Shaping an antibody Fv against an ABM domain-containing protein

The target is an ABM domain-containing protein from Hymenobacter metallicola, or one domain of it: MDSSHVQVARVVVNATKLDQYRAALKEQVETSMRIEPGVLLLYAVADKKNLTHITLMERYASEAARQAHMKAPHFLKYRATVKEMVQSVVLVETTPIVLEAKPQRSGKF

The starting binder is an antibody Fv with heavy and light variable domains: VH: EVQLVESGGGLVQPGGSLRLSCAASGFTFSDDSMHWVRQAPGKGLEWVAATDLISGKITYADSVKGRFTISADTSKNTAYLQMNSLRAEDTAVYYCARSNWGQLDTMDYWGQGTLVTVSS VL: DIQMTQSPSSLSASVGDRVTITCRASQSVSNYLAWYQQKPGKAPKLLIYSASILQSGVPSRFSGSRSGTDFTLTISSLQPEDFATYYCQQTLKGYTFGQGTKVEIK

Predicted complex (target, then binder):
Amino acid sequence: MDSSHVQVARVVVNATKLDQYRAALKEQVETSMRIEPGVLLLYAVADKKNLTHITLMERYASEAARQAHMKAPHFLKYRATVKEMVQSVVLVETTPIVLEAKPQRSGKF
Amino acid sequence: EVQLVESGGGLVQPGGSLRLSCAASGFTFSDDSMHWVRQAPGKGLEWVAATDLISGKITYADSVKGRFTISADTSKNTAYLQMNSLRAEDTAVYYCARSNWGQLDTMDYWGQGTLVTVSS
Amino acid sequence: DIQMTQSPSSLSASVGDRVTITCRASQSVSNYLAWYQQKPGKAPKLLIYSASILQSGVPSRFSGSRSGTDFTLTISSLQPEDFATYYCQQTLKGYTFGQGTKVEIK
């Protein structure tokens, strides 16, 4: 289904809260990927030269799936938990050019 | 492009009621917070009310609690401000504005405003 | 409630001047601070969000900074179109505006 929604987020984190932020982000992402079938991809990476600068790539099966994710209790918990840890959040609306990934085999975790 | 258009302003007597509308286009209405901000003639900006359309949280300035009700109809991409028990000090230009979590709830788009005059 | 105190309430300046406006929060607002420009008869326009990030389309002569609960808007070289009223706003706990700073031509 190519009606998916793709979003990029750029987050700057207070350096003194970085470990707490990464823990909250990891928990939210892992929960979403486990229990929300409409969340297809959540990649979060930090700039090697400045670990407080984090980029998220998000892919949802549909607009409805994205809205369900935004309202999910674990996402709302994450949003509340990190409110005073972030210095900025920039959401970038995107138009996909190409969406390719290799399949992963079961049991490779 | 993002557009916000207010309507429903006018002249009303003290104790009266008005309903303001804010028609939105050019963005996903249900992702954002919608706000009403007012400005009395010759005065500064005063935030009035907000509705966070994701969480459902609604907040009001103390000066309007119990008299004003903010609401939204996501099927019409429209926010509303029901204003009851109006007072002379409610006279202002009323702006609607949107915000989202991605800019730490700052108001990046504003309507052009609608004038409410409360006068006997 | 968080109170936002702007200073000065007004100032006069000439084209080319460096202009500094300050805003003090009554308690910590983190980076939840925005600056707006408003011209007479017009809606406010967002200039700076997250204390220091320039909104798209805003000229680079505008900048914002934070020191604790003190926030500064700087216009490095005032232009004729910059004569306006400027507002700060905190958005961490509620949505409180400062009282505004009017920048007038000298």
């Amino acid at each position: 289904m190519d009606s998916s929604h793709v979003q990029v987020a750029r987050v700057v984190v207070n350096a003194t809260k970085l470990d707490q932020y990464r823990a909250a982000l990891k928990e939210q992402v892992e929960t979403s990927m486990r229990i929300e079938p409409g969340v297809l991809l959540l990649y979060a990476v930090a700039d090697k030269k400045n670990l407080t600068h984090i980029t998220l790539m998000e892919r949802y099966a549909s607009e409805a799936a994205r809205q369900a994710h935004m309202k999910a209790p674990h996402f709302l918990k994450y949003r509340a938990t990190v409110k005073e840890m972030v210095q900025s959040v920039v959401l970038v609306e995107t138009t996909p050019i190409v969406l390719e990934a290799k399949p992963q085999r079961s049991g490779k975790f | 492009e993002v557009q916000l258009v207010e309507s429903g302003g006018g002249l009303v007597q003290p104790g009266g009621s008005l309903r303001l509308s804010c028609a939105a286009s050019g963005f996903t209405f249900s992702d954002d917070s919608m706000h009403w901000v007012r400005q009395a003639p010759g005065k500064g900006l005063e935030w009035v009310a907000a509705t966070d359309l994701i969480s459902g949280k609604i907040t009001y300035a103390d000066s309007v609690k119990g008299r004003f009700t903010i609401s939204a109809d996501t099927s019409k991409n429209t926010a509303y401000l029901q204003m009851n028990s109006l007072r002379a000090e409610d006279t202002a230009v009323y702006y609607c504005a949107r915000s989202n979590w991605g800019q730490l709830d700052t108001m990046d788009y504003w309507g052009q405003g609608t004038l409410v005059t409360v006068s006997s | 409630d968080i109170q936002m105190t702007q200073s000065p309430s007004s100032l006069s300046a000439s084209v080319g001047d460096r202009v500094t406006i300050t805003c003090r929060a009554s308690q910590s607002v983190s980076n939840y601070l925005a600056w707006y420009q408003q011209k007479p008869g017009k809606a406010p326009k967002l200039l700076i969000y997250s204390a220091s990030i320039l909104q798209s389309g805003v000229p680079s002569r505008f900048s914002g900074s934070r020191s604790g609960t003190d926030f500064t808007l700087t216009i490095s070289s005032l232009q004729p179109e910059d004569f306006a009223t400027y507002y700060c706003q905190q958005t961490l706990k509620g949505y409180t505006f400062g009282q505004g700073t009017k920048v007038e031509i000298k």

The site combines a helical stretch of the target, from Glu63 to Glu84, with the strand at Gln87 to Val89 and the loop residues Asn14 and Val86. It mixes the positive charges of Arg66, Arg79 and Lys83 with nonpolar side chains such as Met70, Val82 and Val89. Binder residues carry the prefix H: or L: for heavy or light chain, target residues carry none, and numbering is sequential along each chain. All structures here are models, and all effects on binding are predictions untested by experiment.

Round 1 makes two edits to the starting design, L:Tyr32 to Asn in CDR-L1 and L:Tyr49 to Arg in the framework. The first tyrosine rests against Lys83 and hydrogen-bonds to its backbone, while the second only grazes Val90. Together the edits are expected to enhance affinity, and this design becomes the current lead. L:Asn32 keeps both interactions, and L:Arg49 brushes Ser88 and Val90. Elsewhere, H:Asp105 gains a salt bridge to Lys83, and L:Ser30 gains hydrogen bonds to Asn14 and the Glu84 backbone. Those from H:Ser30 to Gln67 and from the L:Leu92 backbone to Lys83 disappear. The loops may fit better around Lys83, but this round cannot separate the two edits.

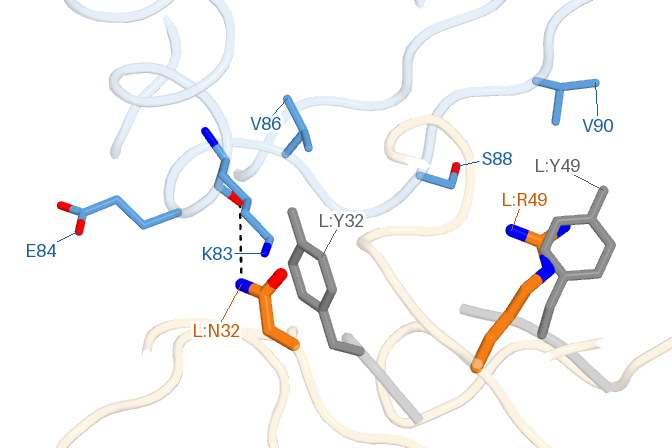
L:Tyr32 to Asn and L:Tyr49 to Arg, with old side chains in gray, new ones in orange, and the target's Lys83, Glu84, Ser88 and Val90 in blue. Only one of the repeated predictions is pictured each time, with dashes for its possible hydrogen bonds; the text goes by what most predictions agree on, which may be fewer bonds.

Round 2 changes H:Asp31 to Glu in CDR-H1, where the aspartate pairs with Arg66 while lying near the like-charged Glu63. The edit is expected to enhance affinity and joins the current lead. Glutamate has the same partners, so the contacts alone do not explain the gain. Its extra methylene may allow a better compromise between attraction and repulsion.

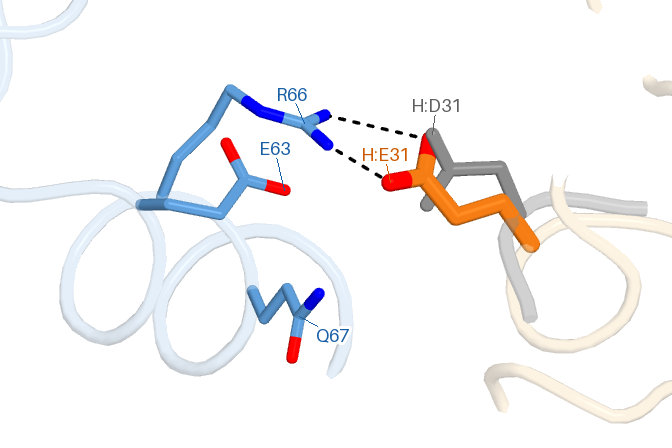
H:Asp31 to Glu, beside Glu63, Arg66 and Gln67.

Round 3 tries H:Trp101 to Arg in CDR-H3, replacing a ring that lies against Arg79, Val82 and Val89. This is expected to reduce affinity sharply, and the tryptophan stays. The variant cannot be placed reliably on the target, so its contacts are unknown. A positive side chain probably suits neither the two valines nor the neighboring arginine.

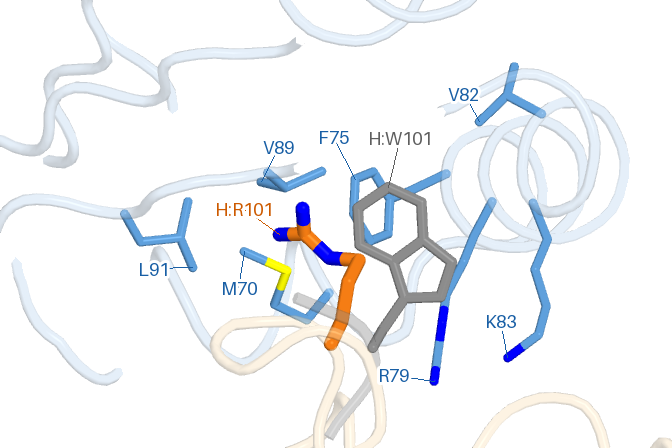
H:Trp101 to Arg, among Met70, Phe75, Arg79, Val82, Lys83 and Val89.

In the same loop, H:Asp105 presses against Lys83 and forms a salt bridge with it. Round 4 changes H:Asp105 to Thr. A large reduction in affinity is expected, and the edit is dropped. Modeling gives no dependable bound arrangement, but neutral threonine cannot balance the lysine's charge, which suggests that this ion pair anchors the interface.

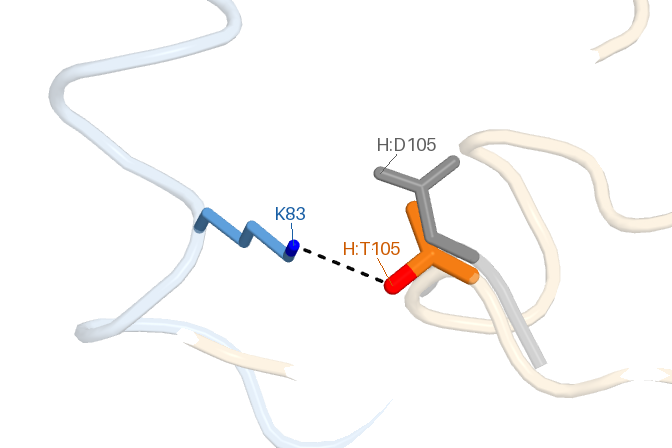
H:Asp105 to Thr, next to Lys83.

Round 5 makes the edit L:Thr91 to Val in CDR-L3, at a residue that hydrogen-bonds to Lys83 through its own backbone. Affinity is expected to stay about the same, and the current lead stands. Valine preserves the bond, while H:Trp101 picks up Tyr78 and L:Asn32 bonds to the Lys83 backbone, an interaction that comes and goes between models. A main-chain contact plausibly tolerates a swap between side chains of similar shape.

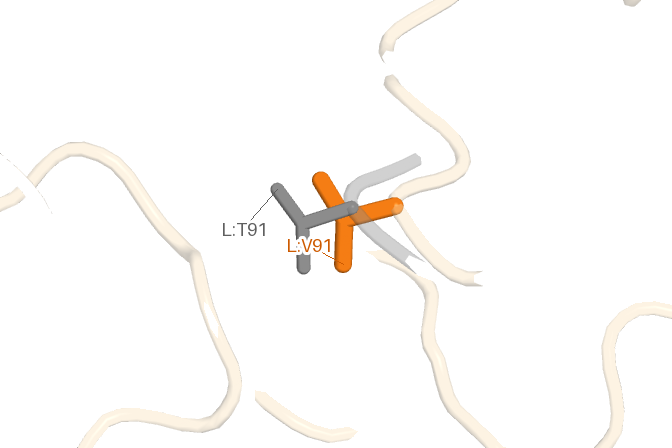
L:Thr91 to Val, with no target residue near enough to be drawn.

Round 6 changes H:Gly102 to Ile in CDR-H3, where glycine makes only glancing contact with Val89. The edit is expected to leave affinity essentially unchanged and is not kept. Isoleucine settles against Val89 and Leu91, but H:Trp101 loses contact with Val82. One nonpolar contact may simply be traded for another.

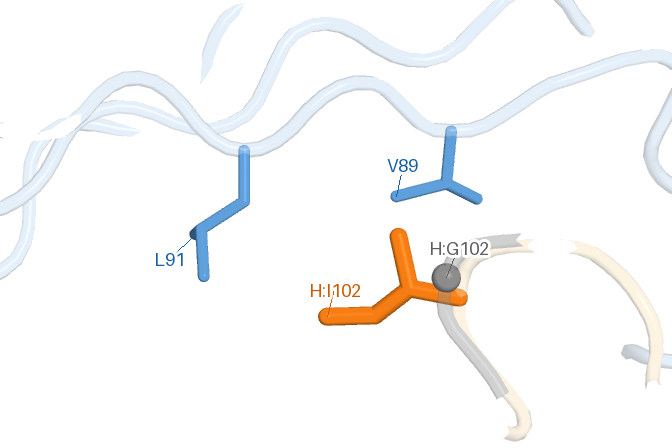
H:Gly102 to Ile, beside Val89 and Leu91.

The edit in round 7 is L:Ser30 to Gly in CDR-L1. The serine sits against Glu84 and hydrogen-bonds to its backbone and to Asn14. Replacing it is expected to reduce affinity, so it is retained. Glycine makes neither bond and scarcely reaches Glu84. That loss is the likely cost, and a new contact between L:Asn32 and Lys83 does not appear to repay it.

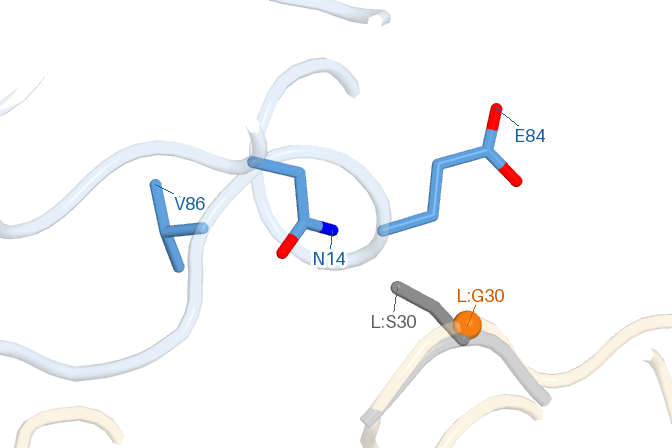
L:Ser30 to Gly, near Asn14, Glu84 and Val86.

Round 8 turns to CDR-L3 with L:Leu92 to Val, where leucine lies across Lys83 and Glu84. The change is expected to reduce affinity greatly and is discarded. Valine touches Glu84 but no longer Lys83. This difference seems small for so large an effect, and branching close to the backbone may also disturb the loop.

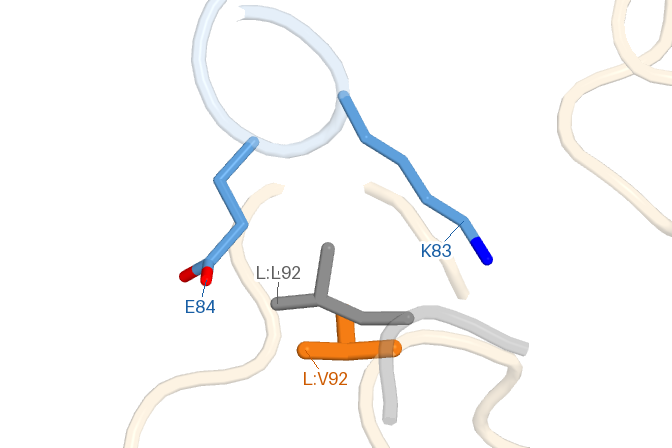
L:Leu92 to Val, alongside Lys83 and Glu84.

In round 9, H:Ile54 to Gln alters a CDR-H2 residue that leans on Met70. Little change in affinity is expected, and isoleucine remains. Glutamine keeps that contact and adds hydrogen bonds to the Met70 backbone and to Arg79. The new bonds may only just offset the cost of taking an amide out of water.

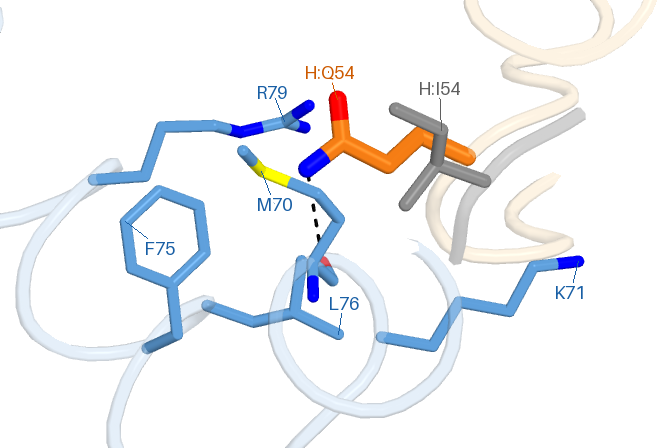
H:Ile54 to Gln, among Met70, Lys71, Phe75, Leu76 and Arg79.

Round 10 tries L:Ser30 to Trp, again at the serine that links Asn14 and the Glu84 backbone. This is expected to reduce affinity, and the current lead is unchanged. The indole lies against Lys17 and Glu84, while L:Asn31 gains contact with Gln87 and L:Asn32 with Lys83. Both of the serine's hydrogen bonds are gone, however, and added bulk seems a poor substitute for them.

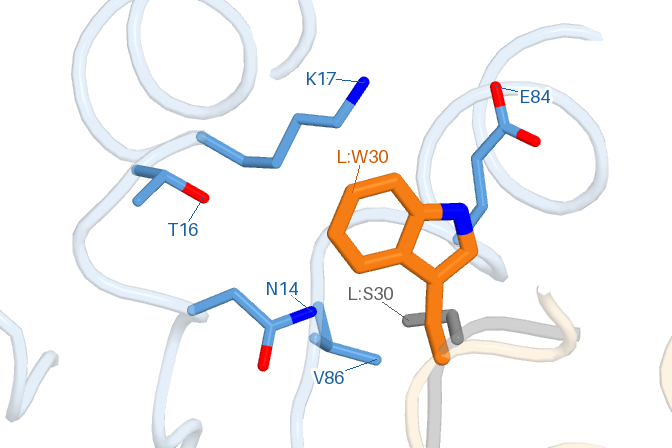
L:Ser30 to Trp, near Asn14, Thr16, Lys17, Glu84 and Val86.

Round 11 changes L:Arg49 to Tyr, restoring the starting residue where arginine now has no consistent contact with the target. The reversal is expected to enhance affinity and is carried into the current lead. Tyrosine has no consistent contact either, though L:Asn32 regains its bond to the Lys83 backbone. The effect is probably indirect, perhaps through support of the nearby loops. It also suggests that the benefit in round 1 comes from L:Asn32.

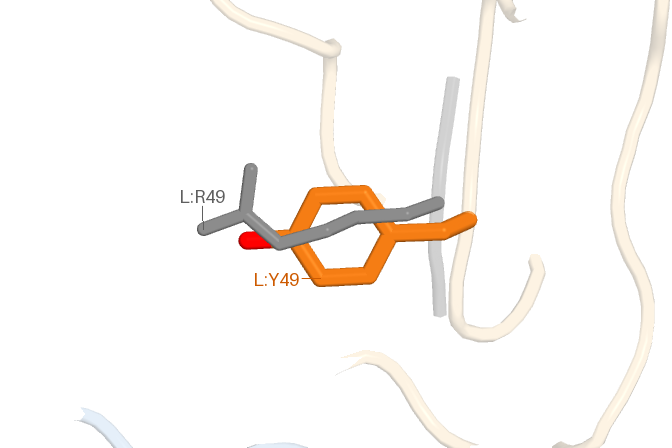
L:Arg49 to Tyr, with no target residue within drawing range.

Round 12 applies L:Ser30 to Gly to this updated lead, in which serine still engages Asn14 and Glu84. Once more the edit is expected to reduce affinity and is set aside. The serine's hydrogen bonds vanish, and although L:Asn32 gains contact with Lys83, Arg79 loses its salt bridge to H:Asp52 and its backbone bond to H:Trp101. The serine may therefore help position the Fv as a whole.

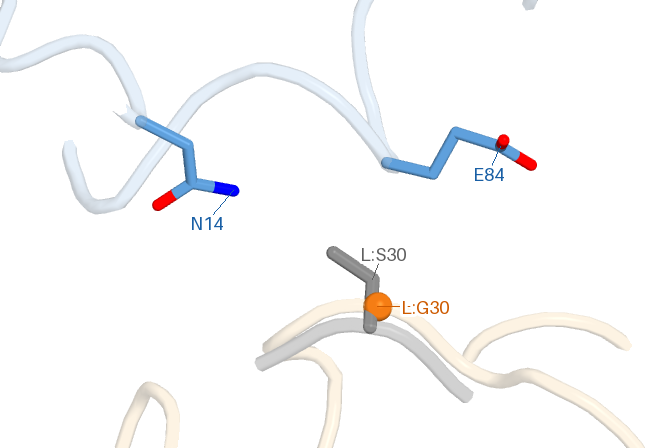
L:Ser30 to Gly, with Asn14 and Glu84.

Round 13 changes H:Trp101 to Phe. In the current lead, tryptophan touches Arg79, Val82 and Val89 and hydrogen-bonds to the Arg79 backbone. Affinity is expected to hold roughly steady, and the edit is not adopted. Phenylalanine gives up the bond and Val82 but contacts Arg79, Lys83 and Val89, while H:Leu104 reaches Val86. A nonpolar aromatic surface appears to matter more here than the hydrogen bond.

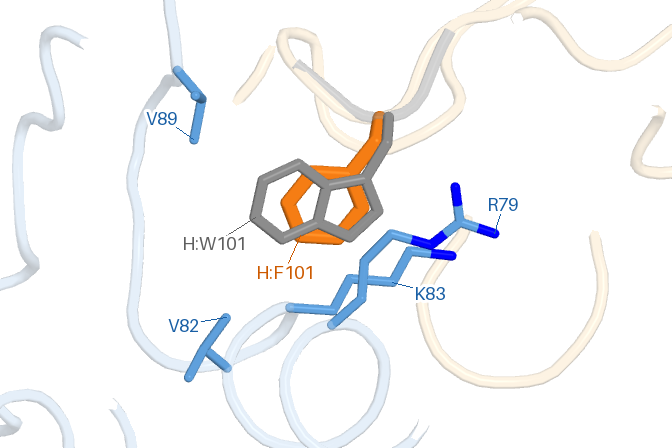
H:Trp101 to Phe, amid Arg79, Val82, Lys83 and Val89.

Round 14 brings L:Leu92 to Asp, at a leucine that now rests on Glu84 alone. Reduced affinity is expected, so leucine stays. The new carboxylate sits close to that of Glu84, and L:Asn32 loses its bond to the Lys83 backbone. Repulsion is a likely contributor, although the result with neutral valine suggests that leucine's size and shape count too.

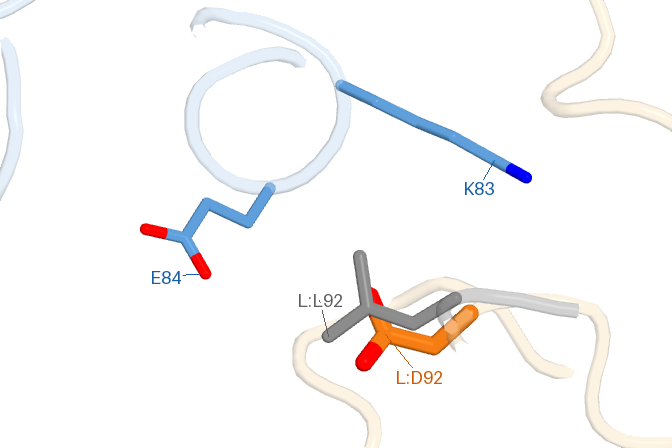
L:Leu92 to Asp, beside Lys83 and Glu84.

Round 15 combines H:Asp52 to Arg with H:Ile54 to Val in CDR-H2. The aspartate forms a salt bridge with Arg79, and the isoleucine touches Met70. The pair is expected to reduce affinity severely, and neither edit is kept. No trustworthy model of the complex emerges. Placing a positive charge opposite Arg79 is the more obvious suspect, but the valine's share is unknown.

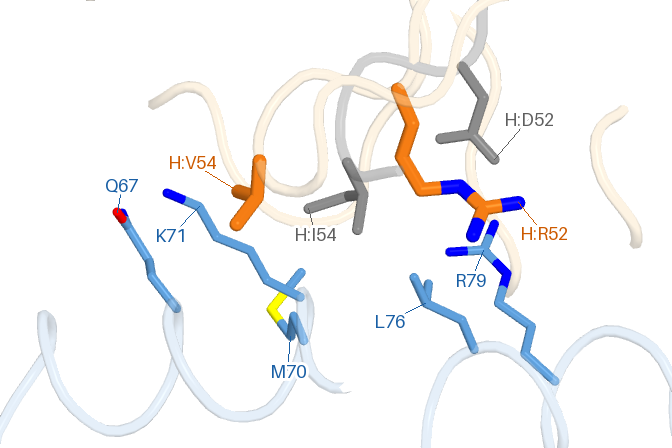
H:Asp52 to Arg and H:Ile54 to Val, near Gln67, Met70, Lys71, Leu76 and Arg79.

Round 16 pairs H:Glu31 to Asp with L:Asn31 to Ile. The glutamate, still near Glu63, bridges to Arg66 and now hydrogen-bonds to Gln67, while the CDR-L1 asparagine hydrogen-bonds to Asn14. Affinity is expected to be much reduced, and both edits are dropped. Aspartate keeps the salt bridge and clears Glu63 but loses Gln67. Isoleucine exchanges the Asn14 bond for contact with Gln87. H:Leu104 gains Val86, and L:Asn32 loses its bond to the Lys83 backbone. Missing hydrogen bonds on both chains could explain the decline, though neither edit can be blamed alone.

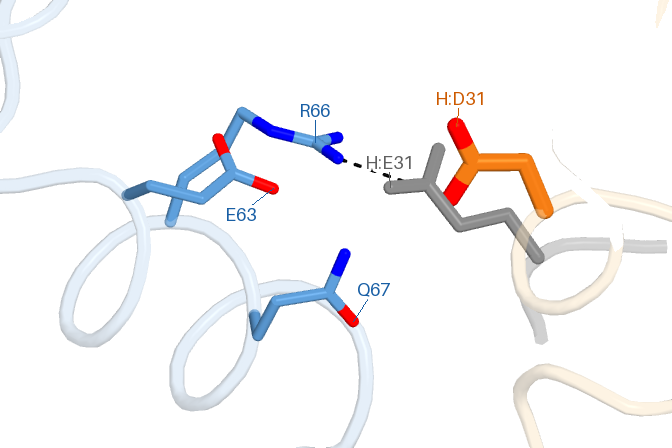
H:Glu31 to Asp, with Glu63, Arg66 and Gln67.

Round 17 changes only the salt-bridge partner of Arg79, with H:Asp52 to Asn. This is expected to reduce affinity steeply, and aspartate is retained. The variant has no reliable placement on the target. Because asparagine is nearly the same size but neutral, the negative charge is probably what this position contributes.

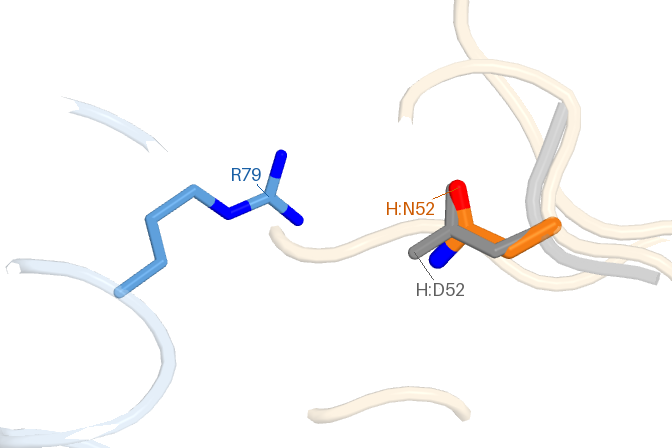
H:Asp52 to Asn, next to Arg79.

Round 18 tries H:Trp101 to Tyr, at the ring that bonds to the Arg79 backbone and lies among Arg79, Val82 and Val89. The edit is expected to reduce affinity greatly, and the current lead stands. Tyrosine still touches Arg79 and Val89, but the Fv shifts on the target. The main-chain bond between H:Gly102 and Val89 breaks, H:Asp105 no longer presses against Lys83, and L:Ser30 loses its bond to the Glu84 backbone. In exchange, H:Leu104 meets Ser88 and L:Asn31 meets Gln87. Since phenylalanine is tolerated, the added hydroxyl probably fits poorly in this largely nonpolar spot.

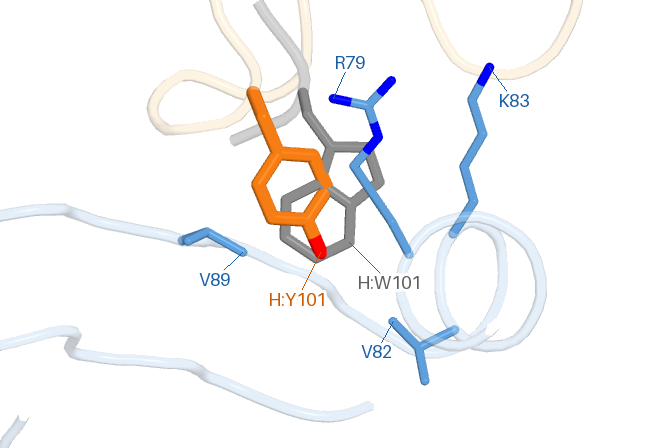
H:Trp101 to Tyr, among Arg79, Val82, Lys83 and Val89.

The best design overall is the lead established in round 11: VH: EVQLVESGGGLVQPGGSLRLSCAASGFTFSEDSMHWVRQAPGKGLEWVAATDLISGKITYADSVKGRFTISADTSKNTAYLQMNSLRAEDTAVYYCARSNWGQLDTMDYWGQGTLVTVSS VL: DIQMTQSPSSLSASVGDRVTITCRASQSVSNNLAWYQQKPGKAPKLLIYSASILQSGVPSRFSGSRSGTDFTLTISSLQPEDFATYYCQQTLKGYTFGQGTKVEIK

It differs from the start by H:Asp31 to Glu and L:Tyr32 to Asn. Together these edits are expected to enhance affinity greatly, although confidence in the modeled interface is only moderate.

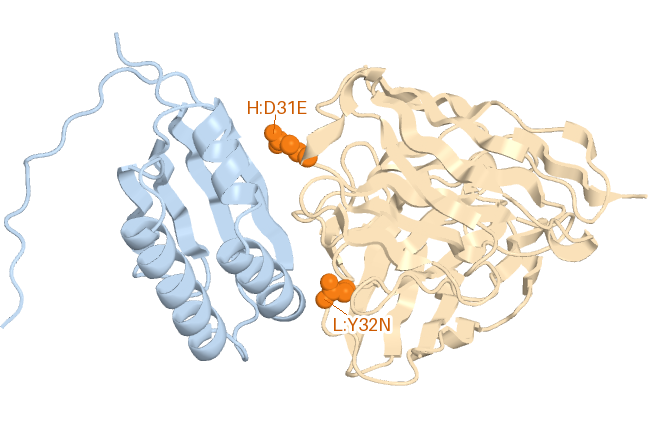
The whole final complex, with the target in pale blue, the binder in pale orange, and side chains that differ from the start as orange spheres.

The predictions favor a binder that meets this target's positive charges with carboxylates: H:Asp52 at Arg79, H:Asp105 at Lys83, and glutamate in preference to aspartate at H:31, facing Arg66. They favor tryptophan or phenylalanine at H:101, against Arg79 and Val89. On the light chain, they favor small hydrogen-bonding residues at L:30 to L:32, which engage Asn14 and the backbone of Lys83 and Glu84, along with leucine at L:92 and tyrosine over arginine at L:49. There is some latitude at H:54, H:102 and L:91, although added contacts there bring no predicted gain. The changes to avoid, by these predictions, are removing the charge at H:52 or H:105, placing arginine or tyrosine at H:101, giving up the hydrogen bonds of L:Ser30, and putting valine or aspartate at L:92 beside Glu84.